# Side-chain preferences of a minibinder against a DUF3768 protein

The starting design was a 78-residue minibinder that set its strands and loops against a DUF3768 domain-containing protein from Alphaproteobacteria. All structures and binding effects described here were computed rather than measured, and may be mistaken.

Target sequence: MDASSHEQSTLIRDMNDAFRRTFAGGLVMTTQGVRDLPNDRQRQLLQALRSFNEFSEDNDPYGEHDFGAVTVGDDRFFWKIDYYDTDLAGHSPDATDPAVTRRVMTLMRADEY

Starting binder sequence: MSEKLKLVEKVAKEVDPDAKVEPFDEDNEMFQLFSNKPEETAKAIAEKLPGYSYEEEDGYVELFDADGKLLGFAVALQ

Structure prediction before any mutation:
Amino acid sequence: MDASSHEQSTLIRDMNDAFRRTFAGGLVMTTQGVRDLPNDRQRQLLQALRSFNEFSEDNDPYGEHDFGAVTVGDDRFFWKIDYYDTDLAGHSPDATDPAVTRRVMTLMRADEY
Amino acid sequence: MSEKLKLVEKVAKEVDPDAKVEPFDEDNEMFQLFSNKPEETAKAIAEKLPGYSYEEEDGYVELFDADGKLLGFAVALQ
């Protein structure tokens, strides 16, 4: 395995982890199902997102920490981080480079995925 | 963006002209506040706008209403 490729995945993971934990470094967006939640449930969802650590090779095969599922009460949610170009028109040309990347983390109900 | 969030952004820009408020969506009152000095900016919001308070965390600041309901986050600019 190329050491440069492994280093790129680690950089992406560290950026995604920092974004997920702090909400800095990108835009957070919600779907209708999340917008309809009471504010205290949205807060609980955000806290579950920050503490999320259930990554495995089955759900995170590239080690980027860009997707996960959390449960709040009886409701299941997904979150994902997408890497856009700076115009939000397509994929980022280099997800390791913040100067050409807009990270967008989307929170959604599991049945909206 | 709601009129409430526009006022939050106005107060934030008095402290940090580069500050920006981004709502989680157009209809949600919860938001991100981006700032070069998120602690100072959040403090000014709590001091100037009734019903806000703040708590400093590792790497960001939480903003709350008078009942302790979470309203948003102040975080460092990208």
């Amino acid at each position: 395995m190329d050491a440069s490729s492994h280093e790129q995945s680690t950089l992406i993971r560290d950026m995604n982890d920092a974004f997920r934990r702090t909400f800095a470094g990108g835009l957070v967006m919600t779907t209708q199902g999340v917008r309809d939640l009471p504010n205290d449930r949205q807060r609980q969802l955000l806290q579950a997102l920050r503490s999320f650590n259930e990554f495995s090779e089955d759900n995170d095969p590239y080690g980027e920490h860009d997707f996960g599922a959390v449960t709040v009460g009886d409701d299941r949610f997904f979150w994902k981080i997408d890497y856009y170009d700076t115009d939000l028109a397509g994929h980022s040309p280099d997800a390791t480079d913040p100067a050409v990347t807009r990270r967008v983390m989307t929170l959604m109900r599991a049945d909206e995925y | 963006m709601s009129e409430k969030l526009k006022l939050v952004e106005k107060v934030a820009k008095e402290v940090d002209p580069d500050a920006k408020v981004e709502p989680f969506d157009e209809d949600n009152e919860m938001f991100q506040l981006f700032s070069n000095k998120p602690e100072e900016t959040a403090k000014a919001i709590a001091e100037k706008l009734p019903g806000y308070s703040y708590e400093e965390e590792d790497g960001y600041v939480e903003l709350f209403d008078a009942d302790g309901k979470l309203l948003g986050f102040a975080v460092a600019l990208q």

Near the centre of the interface, binder Gln32 hydrogen-bonded to the target backbone at Phe23, Gly26 and Val28. Binder Phe73 and Val75 both rested on target Phe23, while binder Glu22, Phe34 and Phe24 lay along the target strand from Leu27 to Thr30. Polar contacts surrounded this core: binder Asp25 paired with target Arg35, binder Tyr60 bonded to target Arg50, and the backbone of binder Leu70 bonded to target Asn39.

Each round was built on and compared with the current lead, initially this design. Residues below belong to the binder unless assigned to the target.

## Round 1. Positions 25, 68 and 73

Tyrosine in place of Asp25, serine in place of Gly68 and lysine in place of Phe73 reduced predicted binding. The variant could not be placed reliably on the target, so any explanation rested on the earlier contacts. Tyrosine could not reproduce the salt bridge to target Arg35, and lysine brought a charge to a site facing hydrophobic target Phe23 and Leu46. Gly68 had made no consistent contact.

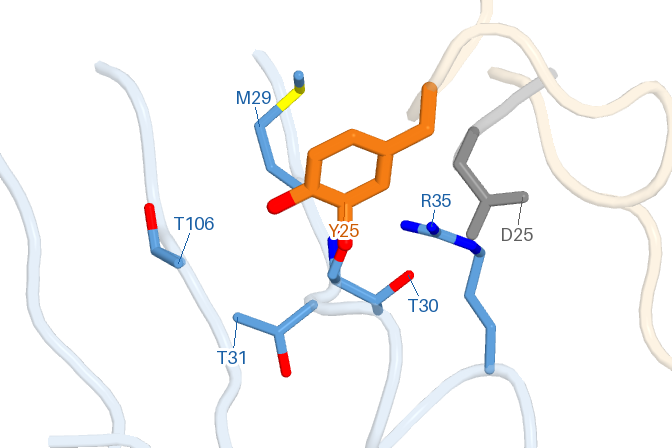
Tyrosine (orange) in place of Asp25 (gray), with target residues including Thr30 and Arg35 in blue. Each close-up shows one of several predicted models, with close polar atoms joined by dashes; the discussion ignores those that don't recur across predictions.

## Round 2. Positions 34, 60 and 75

With tyrosine in place of Phe34, leucine in place of Tyr60 and methionine in place of Val75, predicted binding was reduced. No dependable binding mode emerged. Leucine lacked a hydroxyl to bond with target Arg50, while the larger side chains at 34 and 75 may have fitted poorly against target Leu27 and Phe23, respectively. These effects could not be separated.

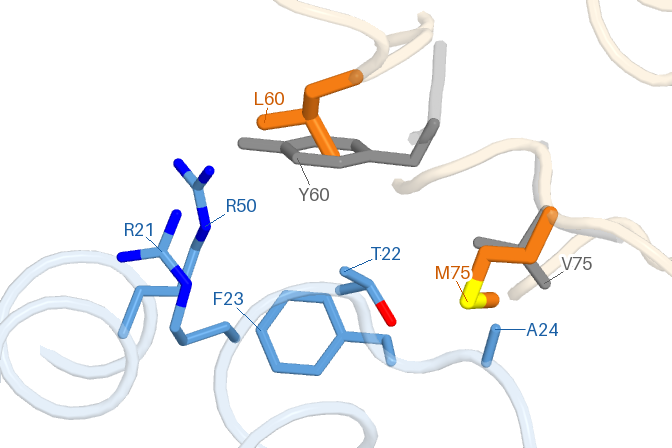
Leucine in place of Tyr60 and methionine in place of Val75, overlaid on the earlier pose, with target Thr22, Phe23, Ala24 and Arg50.

## Round 3. Positions 24, 58 and 73

Aspartate in place of Phe24, leucine in place of Asp58 and histidine in place of Phe73 were together predicted to weaken binding. The geometry of the complex was uncertain. Phe24 had covered target Val28 and Thr30, and Phe73 had covered target Phe23 and Leu46, so making both polar plausibly cost hydrophobic burial. Asp58 had lacked a regular partner on the target.

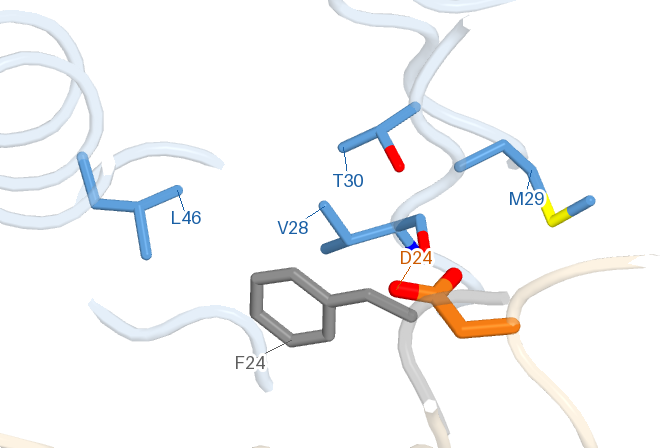
Aspartate in place of Phe24, with target Val28, Met29, Thr30 and Leu46.

## Round 4. Positions 59 and 76

Aspartate in place of Gly59 and lysine in place of Ala76 greatly improved predicted binding, and the variant became the current lead. Whereas the glycine had held no lasting contact, Asp59 reached from its loop to target Thr22. Its charge may also have suited nearby target Arg50, with which it formed a salt bridge in later models. Lys76, like the alanine, only grazed target Ala24. Elsewhere, Asn28 gained a hydrogen bond to target Thr30. The contacts pointed toward Asp59, although neither mutation was tested alone.

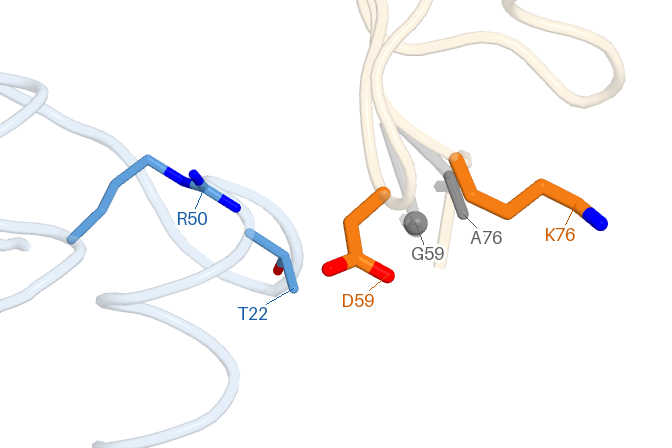
Aspartate in place of Gly59 and lysine in place of Ala76, with target Thr22 and Arg50.

## Round 5. Position 70

Phenylalanine in place of Leu70 was predicted to strengthen binding and was carried forward. This loop position kept its backbone hydrogen bond to target Asn39 and its contact with target Arg43, while Met30 newly touched target Asn39. A flat aromatic ring may have offered the arginine a better surface than branched leucine did.

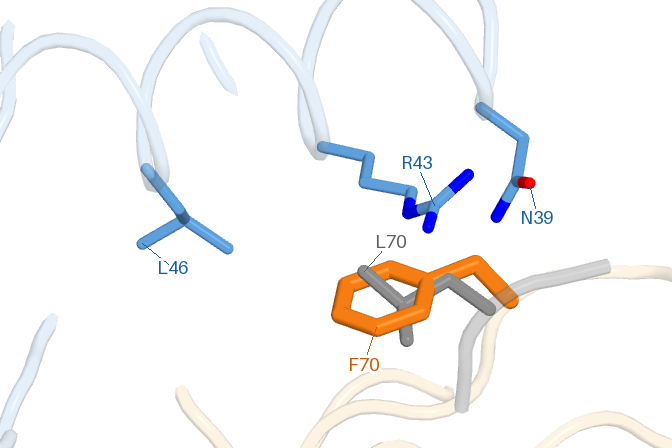
Phenylalanine in place of Leu70, with target Asn39, Arg43 and Leu46.

## Round 6. Position 27

Leucine in place of Asp27 reduced predicted binding. Both side chains lay against target Arg35, but only aspartate could complement its positive charge, which probably mattered more than added nonpolar surface. Met30 also lost its contact with target Asn39.

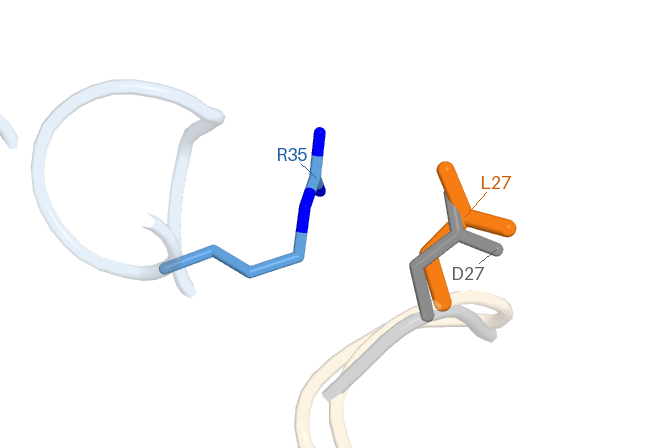
Leucine in place of Asp27, with target Arg35.

## Round 7. Positions 32, 73 and 75

With lysine in place of Gln32, isoleucine in place of Phe73 and alanine in place of Val75, predicted binding fell sharply. No trustworthy arrangement of the two chains was obtained. Glutamine can both donate and accept hydrogen bonds, whereas lysine only donates, so the links to the target backbone were probably disrupted. The two smaller side chains may also have left target Phe23 less well covered.

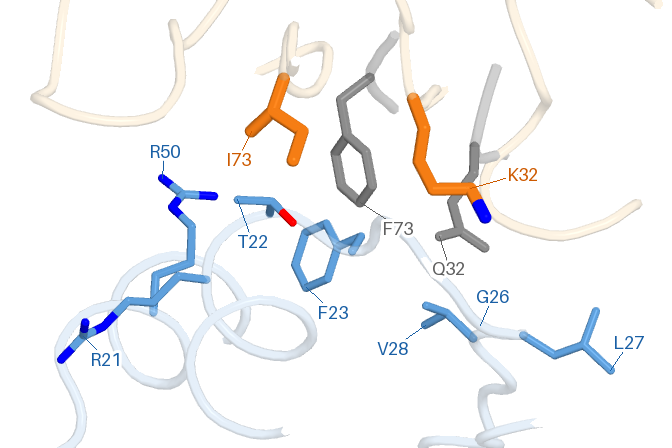
Lysine in place of Gln32 and isoleucine in place of Phe73, with target Phe23, Gly26, Leu27 and Val28.

## Round 8. Position 24

Histidine in place of Phe24 was predicted to weaken binding substantially. In the current lead, the phenyl ring had nestled against target Val28, Thr30 and Leu46; histidine merely brushed the target strand. Neighbouring Asp25 and Asn28 both lost their hydrogen bonds to target Thr30. The more polar ring apparently gave up packing without supplying bonds of its own.

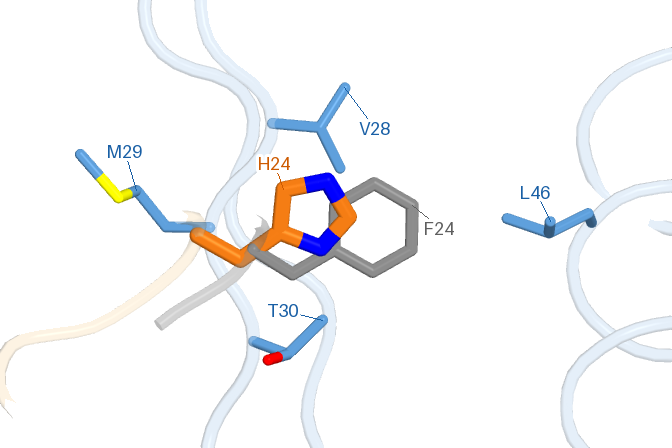
Histidine in place of Phe24, with target Val28, Met29, Thr30 and Leu46.

## Round 9. Position 25

With serine in place of Asp25, predicted binding was reduced. The aspartate had made a salt bridge with target Arg35 and a hydrogen bond to target Thr30, whereas serine offered only a hydrogen bond to the arginine. As in round 6, the result suggested that this loop benefited from negative charge.

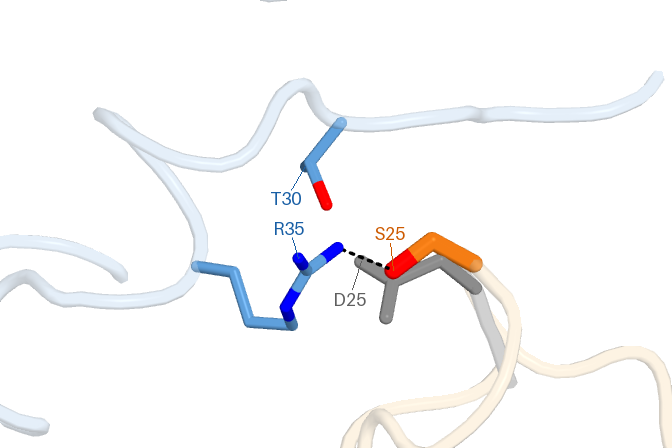
Serine in place of Asp25, with target Thr30 and Arg35.

## Round 10. Position 32

Phenylalanine in place of Gln32 left predicted binding essentially unchanged, and glutamine was retained. The ring exchanged hydrogen bonds to the target backbone for packing against target Phe23, Val28 and Leu46. The binder shifted, bringing Phe34 onto target Phe23 and Ala24 and drawing Glu22 off target Leu27. New hydrophobic contact seemed to offset the lost polar bonds.

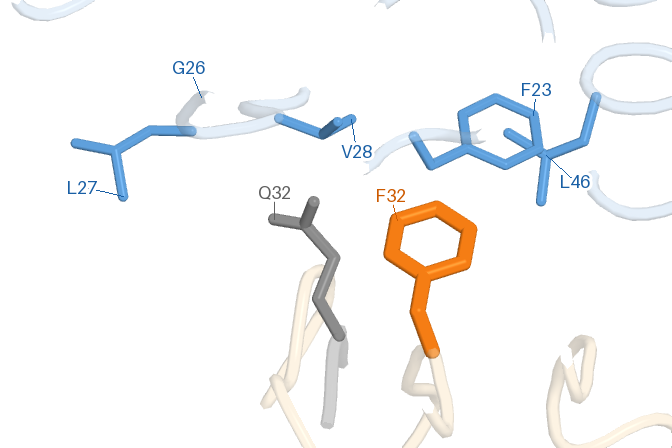
Phenylalanine in place of Gln32, with target Phe23, Gly26, Val28 and Leu46.

## Round 11. Positions 24, 30 and 73

Tryptophan in place of Phe24, leucine in place of Met30 and isoleucine in place of Phe73 improved predicted binding, and all three entered the current lead. Each kept its partners: Trp24 met target Val28, Thr30 and Leu46, Leu30 met target Asn39 and Gln42, and Ile73 met target Phe23 and Leu46. Glu62 additionally reached target Arg43. A closer hydrophobic fit was plausible, but no single mutation could be credited. The tolerance of Ile73 here suggested that the loss in round 7 had involved the accompanying mutations.

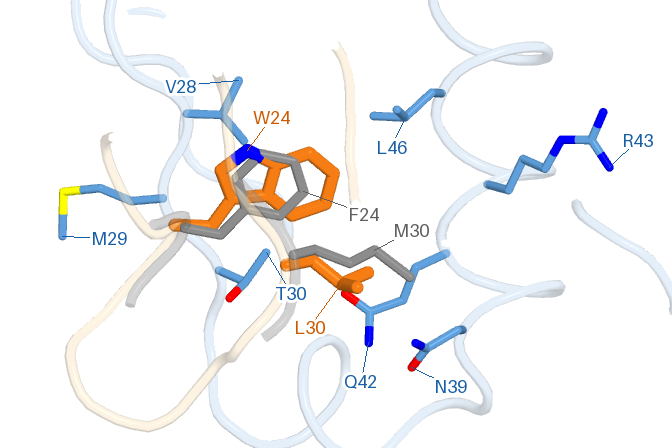
Tryptophan in place of Phe24 and leucine in place of Met30, with target Val28, Thr30, Asn39, Gln42 and Leu46.

## Round 12. Positions 31 and 59

Valine in place of Phe31, combined with glycine in place of Asp59, was predicted to weaken binding. Glycine forfeited the salt bridge to target Arg50 and scarcely reached target Thr22, consistent with the reading of round 4. Position 31 had no stable target contact in either form, but a smaller residue could have altered the binder's own packing. Trp24 also came away from its target partners.

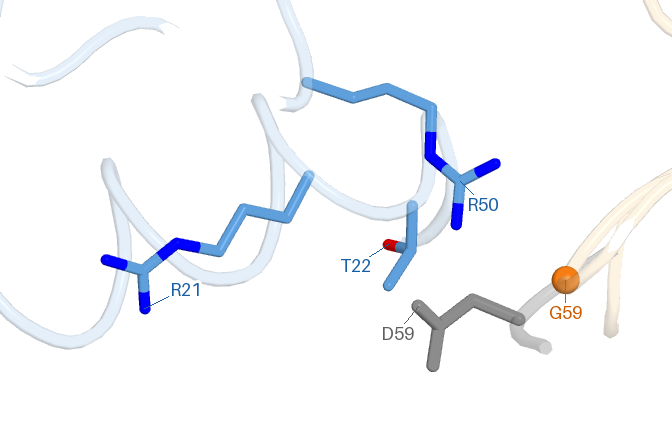
Glycine in place of Asp59, with target Arg21, Thr22 and Arg50.

## Round 13. Positions 64 and 78

Aspartate in place of Phe64 and tryptophan in place of Gln78 greatly reduced predicted binding. The binder's position could not be assigned with confidence. Phe64 had lain against target Arg43, and although aspartate might attract an arginine, it lacks the ring's surface and is poorly suited to strands. Tryptophan may also have been too bulky where Gln78 had met target Ala24 and Gly25.

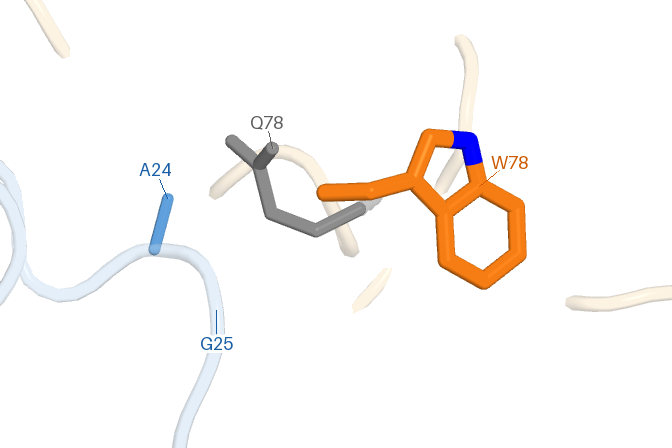
Tryptophan in place of Gln78, with target Ala24 and Gly25.

## Round 14. Position 60

With glutamine in place of Tyr60, predicted binding was about the same, and the current lead stood. Tyrosine had contacted target Phe23 and Arg50 and bonded to target Gln47; glutamine kept only the arginine contact. Hydrogen bonds around Trp24, Asp25 and Asn28 were rearranged, with both gains and losses. The aromatic ring thus appeared dispensable in this design.

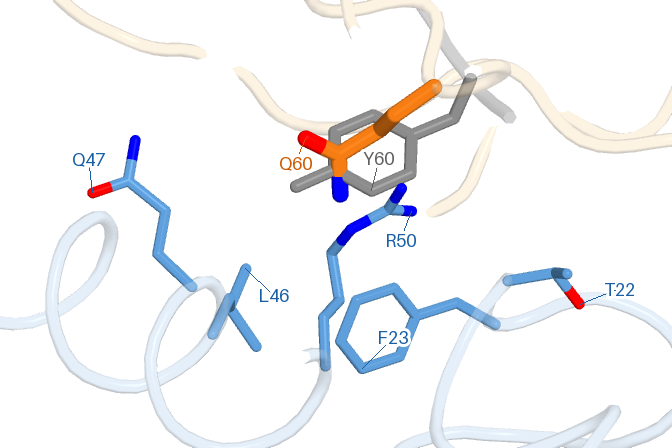
Glutamine in place of Tyr60, with target Phe23, Gln47 and Arg50.

## Round 15. Positions 24 and 75

Glycine in place of Trp24 and lysine in place of Val75 caused a large drop in predicted binding. The models gave no well-defined complex. Glycine removed the ring's packing and may have loosened the loop, while lysine put a charge where valine had met nonpolar target Phe23 and Ala24. Either or both could have been responsible.

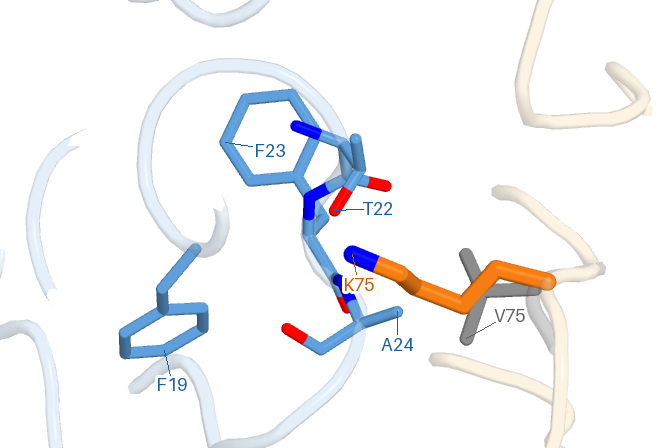
Lysine in place of Val75, overlaid on the earlier pose, with target Phe19, Thr22, Phe23 and Ala24.

## Round 16. Position 24

Serine in place of Trp24 was predicted to strengthen binding and was kept. Ring packing gave way to hydrogen bonding: the serine hydroxyl bonded to the backbone of target Val28, and its main chain bonded to target Thr30, including a backbone-to-backbone link. Asp25 and Asn28 released that threonine, while Asp27 and Glu29 gained salt bridges to target Arg35. The small side chain probably let the loop settle against the target strand, providing the compensation that histidine had lacked. Glycine, though also small, had no hydroxyl to offer.

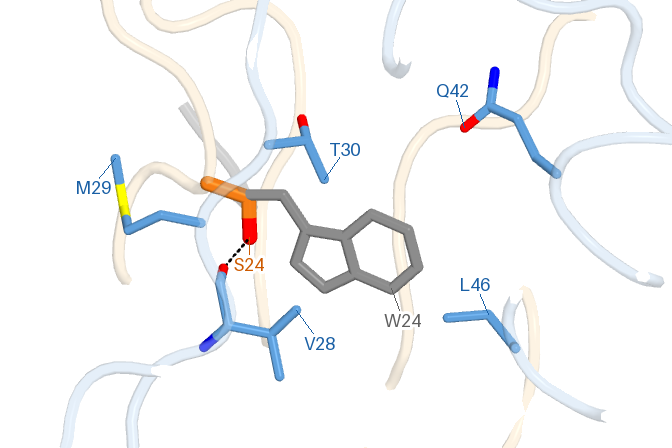
Serine in place of Trp24, with target Val28, Met29, Thr30, Gln42 and Leu46.

## The final design and the target's preferences

The round 16 variant was the best overall, with predicted binding greatly improved over the start. It differed from the starting design in carrying Ser24, Leu30, Asp59, Phe70, Ile73 and Lys76.

Final binder sequence: MSEKLKLVEKVAKEVDPDAKVEPSDEDNELFQLFSNKPEETAKAIAEKLPGYSYEEEDDYVELFDADGKFLGIAVKLQ

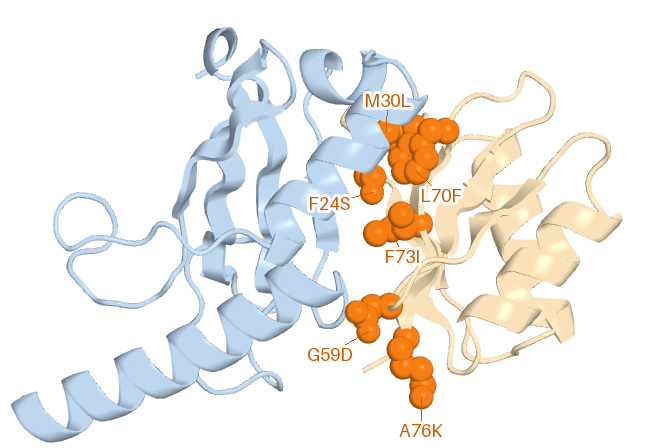
The final complex, with the target in pale blue, the binder in pale orange and side chains that differ from the start as orange spheres.

The predictions favored a hydrophobic centre over target Phe23, with isoleucine or phenylalanine at binder position 73 and valine at 75. Along the target strand, they accepted either hydrogen bonding or nonpolar packing. Glutamine and phenylalanine were comparable at 32, and at 24 a hydrogen-bonded serine outranked tryptophan, whereas a loosely seated histidine fell far below phenylalanine.

Around this centre, the predictions favored partners for the target's arginines: aspartates at 25 and 27 for target Arg35, probably aspartate at 59 for target Arg50, and phenylalanine at 70 near target Arg43, with its backbone bonded to target Asn39. Position 60 accepted tyrosine or glutamine. The predictions argued against neutralizing the acidic loop and, less certainly because these mutations came in combinations, against charged residues at 32, 64, 73 or 75 and a bulky ring at 78.